# Editing a minibinder against ribosomal RNA small subunit methyltransferase D

The starting design is a 94-residue minibinder that lays its fourth strand alongside a strand of its target, ribosomal RNA small subunit methyltransferase D. All structures and outcomes here are computed rather than measured, and real binding may differ.

Target sequence: MNQRSKPRPPGSVRIIAGHLRGSKLPVPDRPGLRPTSDRVRETLFNWLQPVLRGARVLDLFAGTGALGFEAASRGAGEVVLVERDPGLAAGLREQATRLKAGLRVENADALAWLARPPAGRYDLVFLDPPFEAGLWQAAAVALGPWLALGALIYVETPRNASPNLPAGWQRHRQGQTRDVEFALYRTAAGPTAPGADTLGPESTPQGDRQE

Starting binder: GDEEFSGSVFDPEEDTRAAFILRRSPDGRRIRVKLTFPYRDDNTGAEEEIDLDFLHRAGDDREEFFRQIYDGLRVFLRREAARALLRRVRRAAA

In silico complex, binder last:
Amino acid sequence: MNQRSKPRPPGSVRIIAGHLRGSKLPVPDRPGLRPTSDRVRETLFNWLQPVLRGARVLDLFAGTGALGFEAASRGAGEVVLVERDPGLAAGLREQATRLKAGLRVENADALAWLARPPAGRYDLVFLDPPFEAGLWQAAAVALGPWLALGALIYVETPRNASPNLPAGWQRHRQGQTRDVEFALYRTAAGPTAPGADTLGPESTPQGDRQE
Amino acid sequence: GDEEFSGSVFDPEEDTRAAFILRRSPDGRRIRVKLTFPYRDDNTGAEEEIDLDFLHRAGDDREEFFRQIYDGLRVFLRREAARALLRRVRRAAA
């Protein structure tokens, strides 16, 4: 006979790998605030391993910061977290200082932030808005001027949400859990010579799991 | 309708079970593979599952399709277990 687990007190999320491995980020007890699960993050960052070192990363709906801090821990070159809630943004800044994570936090509404002229382009974007807000399409369209050639975009949605995403975003990887669907999209590399930045992901990750 | 094949493996070194379900269209021109990895969530204690999906259409690079499946298996399995299950996927896709 199976027993249900009791609700836990306000929790934390662990940074899985990189120079901050094992550090914990608080998960404030707020409605709808849930970090991406450890397994989904493990999967995502395994997929990102070939491109993450030195990458410019935008965590557009940072929340607990689980994705952005993991990217920083694994060697991203620049990480920006955007969070509209001032309390959450202050908490993210506090954690960045405590952990010496070297990332920046922008307390801003994501769409308003994207409407400004881009100061640069990102190689990797995490697009994980609050599920009830329905912001996937609007954010995806607004992201255009902020994307480097060949940028990767991670999208997390509830099951069966099926947001309209730009036609140039090609699904590169995808999966789901009971509650969410997640996918990694590749934007077009543009008209370039063969073999530019498209040598493909590493097909044989060495030492990723024990051999 | 579509033909369905499945298989599973247990990797004792990773204490991890993995399964695949392969569905192919009657003409063999579309192949879908779902990889399934049950686990217990360390934070909540709940039994959970993560699925990874792969689609091959006529004209797609078939070896790239299998490489992506292998990369998915290697997220959670050692090389030997991943290779074993990939061989069964290839056989089912043939």

The binder's Asp51 and Asp53 pair backbone to backbone with target Gln176 and Gln174, while its Ile50 and Leu52 rest on a patch around target Phe182. Binder Glu48 and Asp71 form salt bridges with target Arg178 and Arg173. The binder's first helix also leans on the target helix bearing Arg39 and Asn46.

Each variant is made from the best design so far, the incumbent, and compared with it. All edits are to the binder.

## D51Y

Asp51, in the fourth strand, lies against target Gln176 and bonds to its backbone. As a result of D51Y, predicted affinity falls sharply. The variant has no reliable placement on the target, perhaps because a bulky, rigid ring fits poorly beside the paired strands.

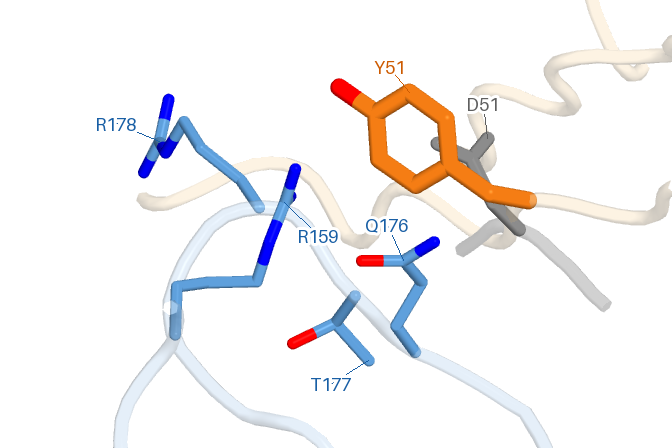
D51Y near target Gln176, Thr177 and Arg178, with the old side chain gray, the new one orange and target residues blue. Only one of the repeated predictions is pictured each time, with dashes for its possible hydrogen bonds; some don't hold up in repeat predictions, and the text doesn't count them.

## V75A + F76V

In the first helix, Val75 touches target Asn46 and Phe76 touches target Arg39. The binder carrying both edits is predicted to underperform the incumbent. It shifts, with Ala75 making a backbone hydrogen bond to target Arg39 and Val76 resting against that same arginine. Smaller side chains may fill the space between the helices less well, though neither edit can be blamed alone.

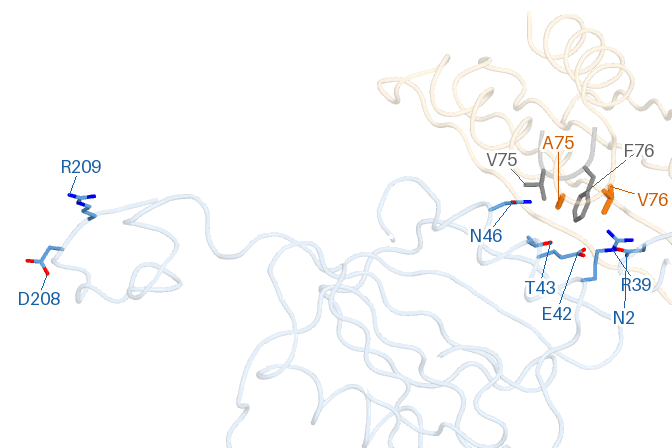
V75A + F76V near target Arg39, Glu42, Thr43 and Asn46.

## L52S

Leu52 reaches from the fourth strand to target Thr43, Trp47 and Phe182. The expected consequence of L52S is greatly weakened binding. No dependable bound arrangement emerges, probably because small, polar serine cannot cover this largely hydrophobic patch.

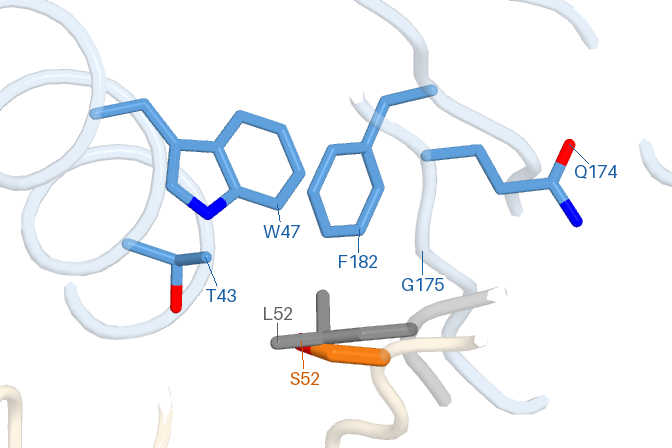
L52S near target Thr43, Trp47 and Phe182.

## Y39T + D53L

Tyr39, in the third strand, rests on target Arg39. Asp53 pairs with target Gln174 and hydrogen-bonds to target Gln176. Given both edits, the binder will likely bind far worse. Its position becomes uncertain, and the cause could be the lost aromatic contact, the new leucine or both.

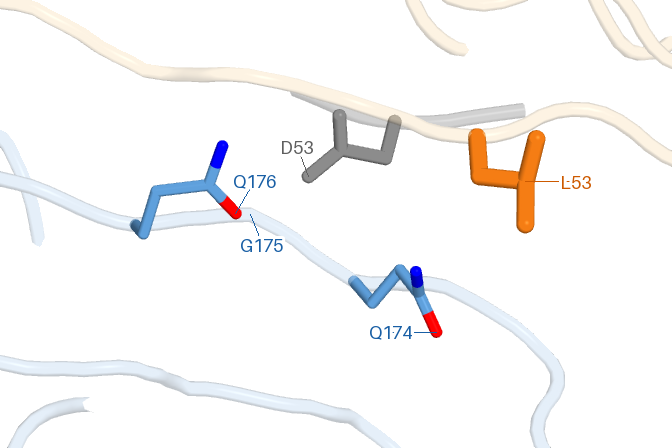
D53L near target Gln174, Gly175 and Gln176, with the variant laid onto the earlier design's pose.

## I50L

Ile50, in the fourth strand, contacts target Arg39, Val40, Thr177 and Phe182. Introducing I50L is predicted to raise binding, and this variant becomes the incumbent. The binder resettles, with Leu50 keeping only target Phe182 as a steady partner. The contacts alone do not explain the gain, but moving the side chain's branch away from the backbone may let the strand sit more comfortably.

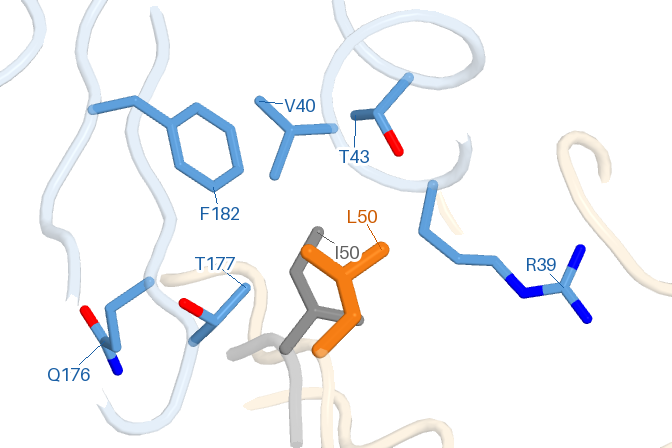
I50L among target Arg39, Val40, Thr177 and Phe182.

## Q68R

Gln68, in the first helix, lies against target Arg173. As a result of Q68R, computed affinity drops steeply. The binder moves, and Arg68 still touches that arginine, bringing two positive charges together. Repulsion with nothing to offset it in this setting is a plausible cause.

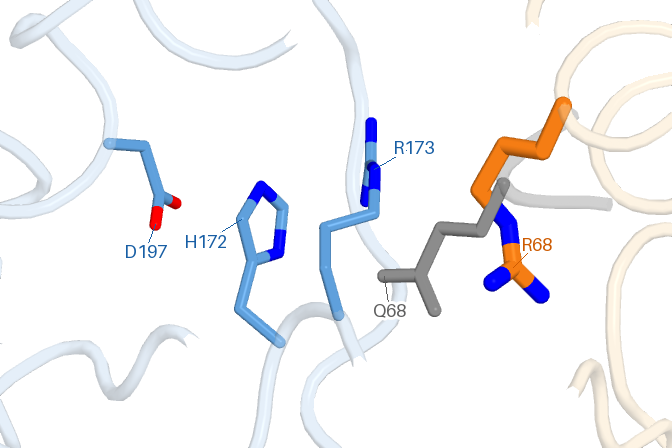
Q68R near target His172, Arg173 and Asp197.

## E49T + Q68E

Glu49, in the fourth strand, only grazes target Gln176, Thr177 and Arg178, while Gln68 rests on target Arg173. This variant matches the incumbent in predicted binding and is not kept. In a shifted pose, Thr49 remains marginal and Glu68 forms a salt bridge with target Arg173. An exposed salt bridge may gain little over contact with water, or the edits may cancel.

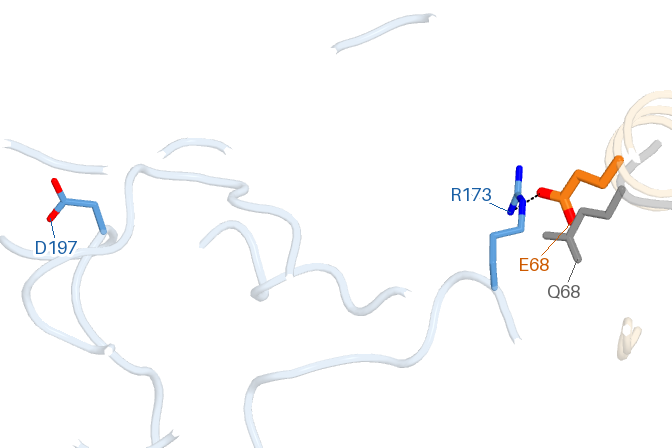
Q68E near target Arg173 and Asp197.

## E63Q

Glu63, in the first helix, has no lasting contact with the target. The modelled consequence of E63Q is preserved binding, so the incumbent stays. Gln63 also finds no partner, which may explain the indifference, although a shift brings binder Arg67 near target Arg173.

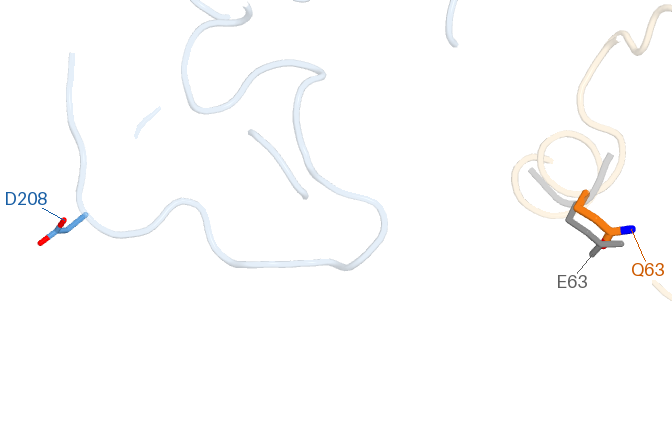
E63Q with target Asp208.

## E47R + R83E

Glu47, in the fourth strand, brushes target Arg178, and Arg83, in the second helix, has no regular target partner. With both charges reversed, the binder will likely bind about as before, and neither edit is kept. The pose changes and Arg47 makes a backbone hydrogen bond to target Arg178, a bond that needs no particular side chain. Glu83 stays out of the interface.

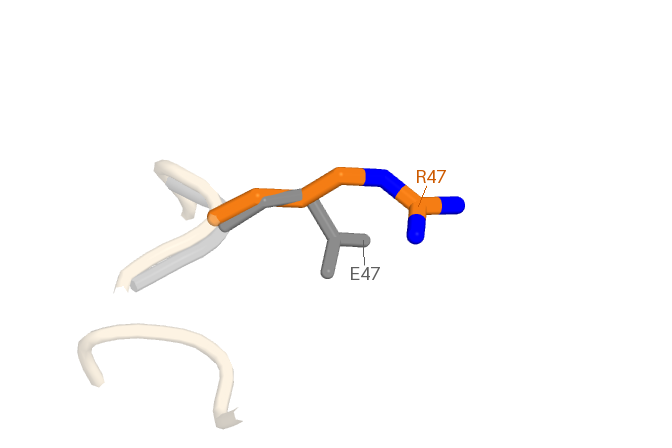
E47R, with no target residue close enough to be drawn.

## D71L

In the incumbent, Asp71 of the first helix no longer has its starting salt bridge and only skims target Asn46. Introducing D71L is expected to lower binding. Leu71 lightly touches target Asn46 and Gln49. As the binder shifts, its Glu48 and Asp53 gain contacts with target Arg178 and Gln174, but its Phe76 leaves target Glu42. A greasy side chain in polar surroundings may unsettle the helix's fit.

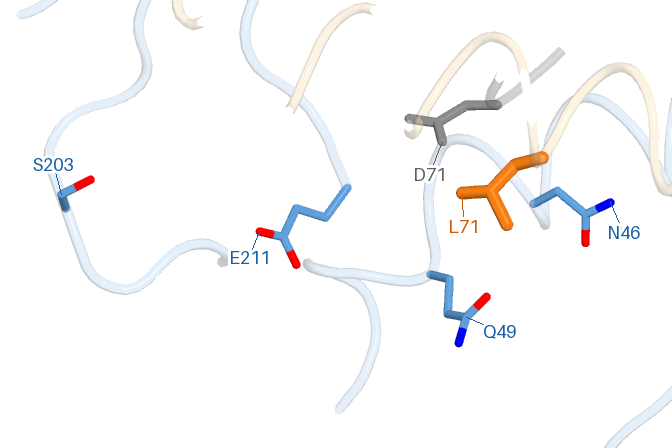
D71L near target Asn46 and Gln49.

## E48L

Glu48, in the fourth strand, forms a salt bridge with target Arg178. As a result of E48L, predicted affinity decreases greatly. The binder cannot be placed with confidence. Leucine has no charge to offer, which suggests that the salt bridge helps anchor this end of the strand.

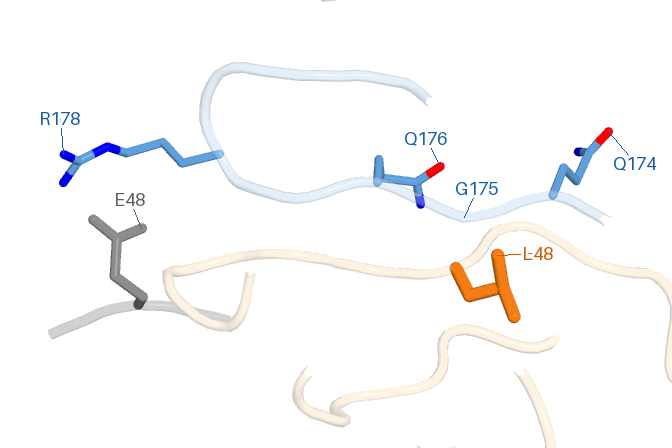
E48L near target Gln176 and Arg178, with the variant laid onto the earlier design's pose.

## D53F

Asp53 pairs with the backbone of target Gln174 and hydrogen-bonds to target Gln176. The binder carrying D53F outperforms the incumbent in predicted binding and replaces it.

Phe53 gives up the bond to target Gln176 but keeps the backbone pairing and lies across target Gln174, Gly175 and Gln176. In the adjusted pose, binder Glu48 also presses against target Arg178. Glycine has no side chain, so it may leave a shelf that suits a flat ring. The earlier loss with Y39T + D53L therefore does not imply that this position needs aspartate.

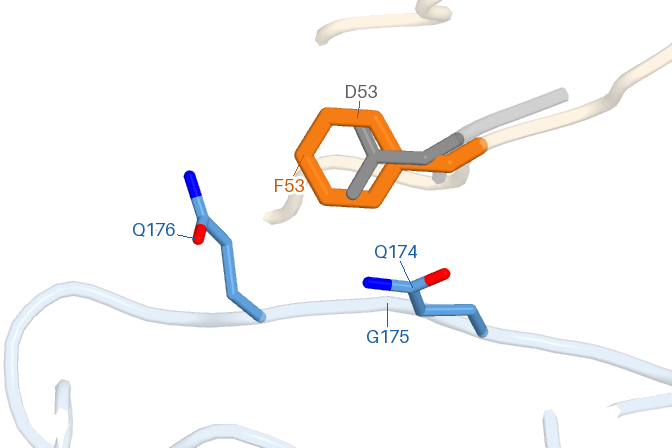
D53F beside target Gln174, Gly175 and Gln176.

## D42E + Q68R

Asp42 sits in a loop with no consistent target contact, while Gln68 now both touches and hydrogen-bonds to target Arg173. The predicted consequence of the pair is essentially unchanged binding, and the incumbent stands. Both new residues approach like charges: Glu42 is near target Asp38, and Arg68 touches target Arg173. These contacts do not explain why Q68R is tolerated here, though its effect may depend on the surrounding sequence.

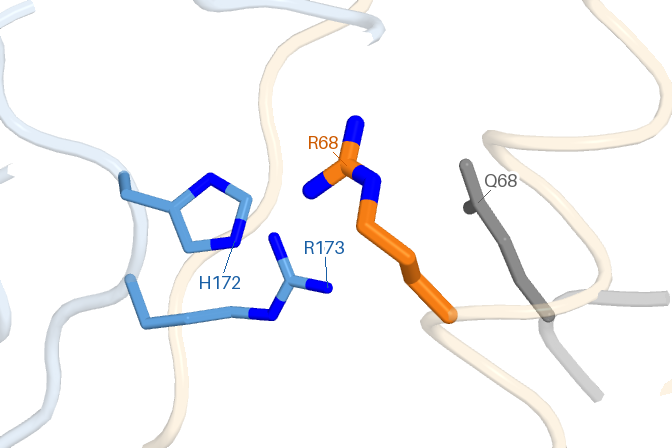
Q68R near target His172 and Arg173.

## R87A

Arg87, in the second helix, makes no persistent contact with the target. If the binder is given R87A, it will likely bind no differently, and the edit is set aside. The pose shifts, but Ala87 is equally uninvolved, as fits a position outside the interface.

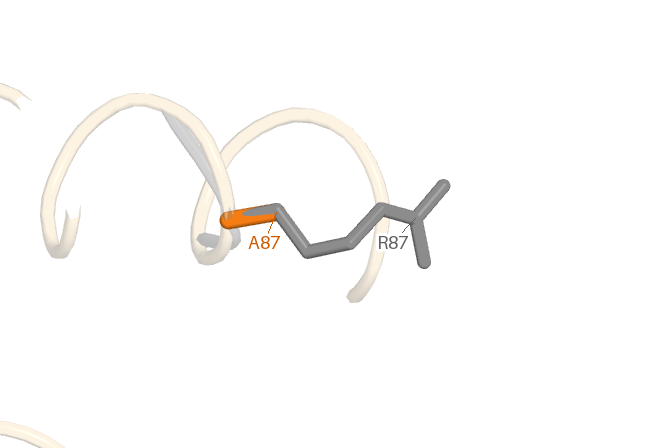
R87A, with the old binder laid onto the new pose and no target residue close enough to be drawn.

## P38N + Q68R

Pro38, in the third strand, has no stable target contact, and Gln68 hydrogen-bonds to target Arg173. Introducing both edits raises predicted binding, making this variant the incumbent.

Arg68 remains against target Arg173 but now also forms a salt bridge with target Asp197. The binder repositions: its Asn43 hydrogen-bonds to target Asp38, its Leu50 reaches target Thr177, and its Leu55 makes a backbone hydrogen bond to target Asp197. Binder Leu52 leaves target Trp47, and binder Glu48 eases away from target Arg178 and Asp179 while keeping its salt bridge.

An acidic partner may compensate for the repulsion between the arginines. Asn38 has no target partner, but removing proline could relax the strand and permit the new fit. The credit belongs to the pair.

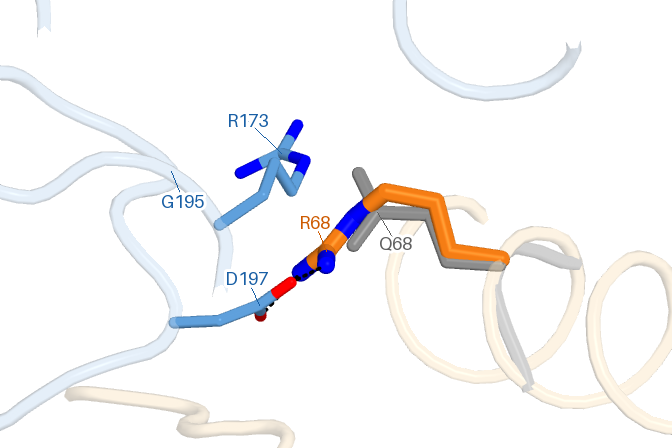
Q68R near target Arg173, Gly195 and Asp197, with the old binder laid onto the new pose.

## D51M

Asp51 holds target Gln176 through backbone pairing, a further hydrogen bond and close contact. With D51M, computed affinity holds, and the incumbent remains. Met51 loses the extra bond but keeps the rest. The backbone seems to matter most here, and flexible methionine may fit where tyrosine does not.

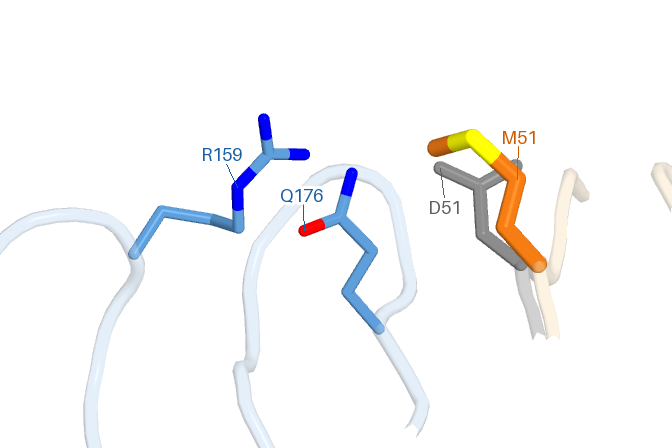
D51M near target Arg159 and Gln176.

## The final design: P38N + I50L + D53F + Q68R

The best design overall carries these edits. It has a confidently modelled interface and is predicted to bind far better than the start.

Final binder: GDEEFSGSVFDPEEDTRAAFILRRSPDGRRIRVKLTFNYRDDNTGAEEELDLFFLHRAGDDREEFFRRIYDGLRVFLRREAARALLRRVRRAAA

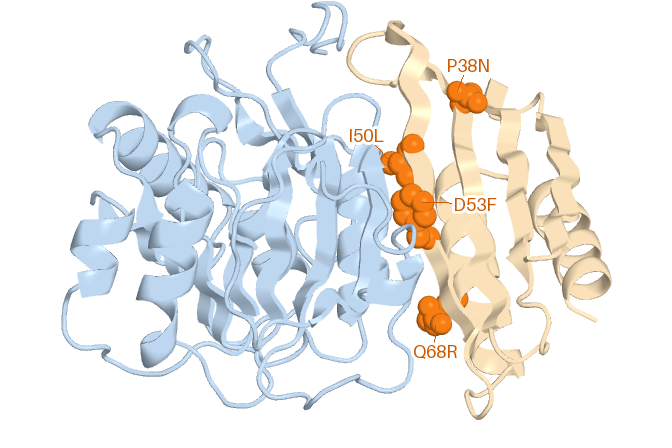
The whole final complex, with the target pale blue, the binder pale orange and side chains that differ from the start as orange spheres.

## What this target wants

The predictions favor a binder strand that pairs with target Gln176 and Gln174 through positions 51 and 53. Along it, they favor glutamate at 48 for target Arg178, leucines at 50 and 52 for the patch around target Phe182, and phenylalanine at 53 over target Gly175. Position 51 accepts aspartate or methionine.

Beyond that strand, they favor keeping binder Tyr39, Val75 and Phe76 around target Arg39, although the evidence comes only from paired edits. Arginine at binder position 68 is favored together with Asn38, in a pose where it reaches target Asp197. Edits at peripheral binder positions such as 63, 83 and 87 offer little.

The changes to avoid, by these predictions, are a small polar residue at 52, a bulky ring at 51, leucine in place of the acid at 48 or 71, and shrinking 75 and 76 together.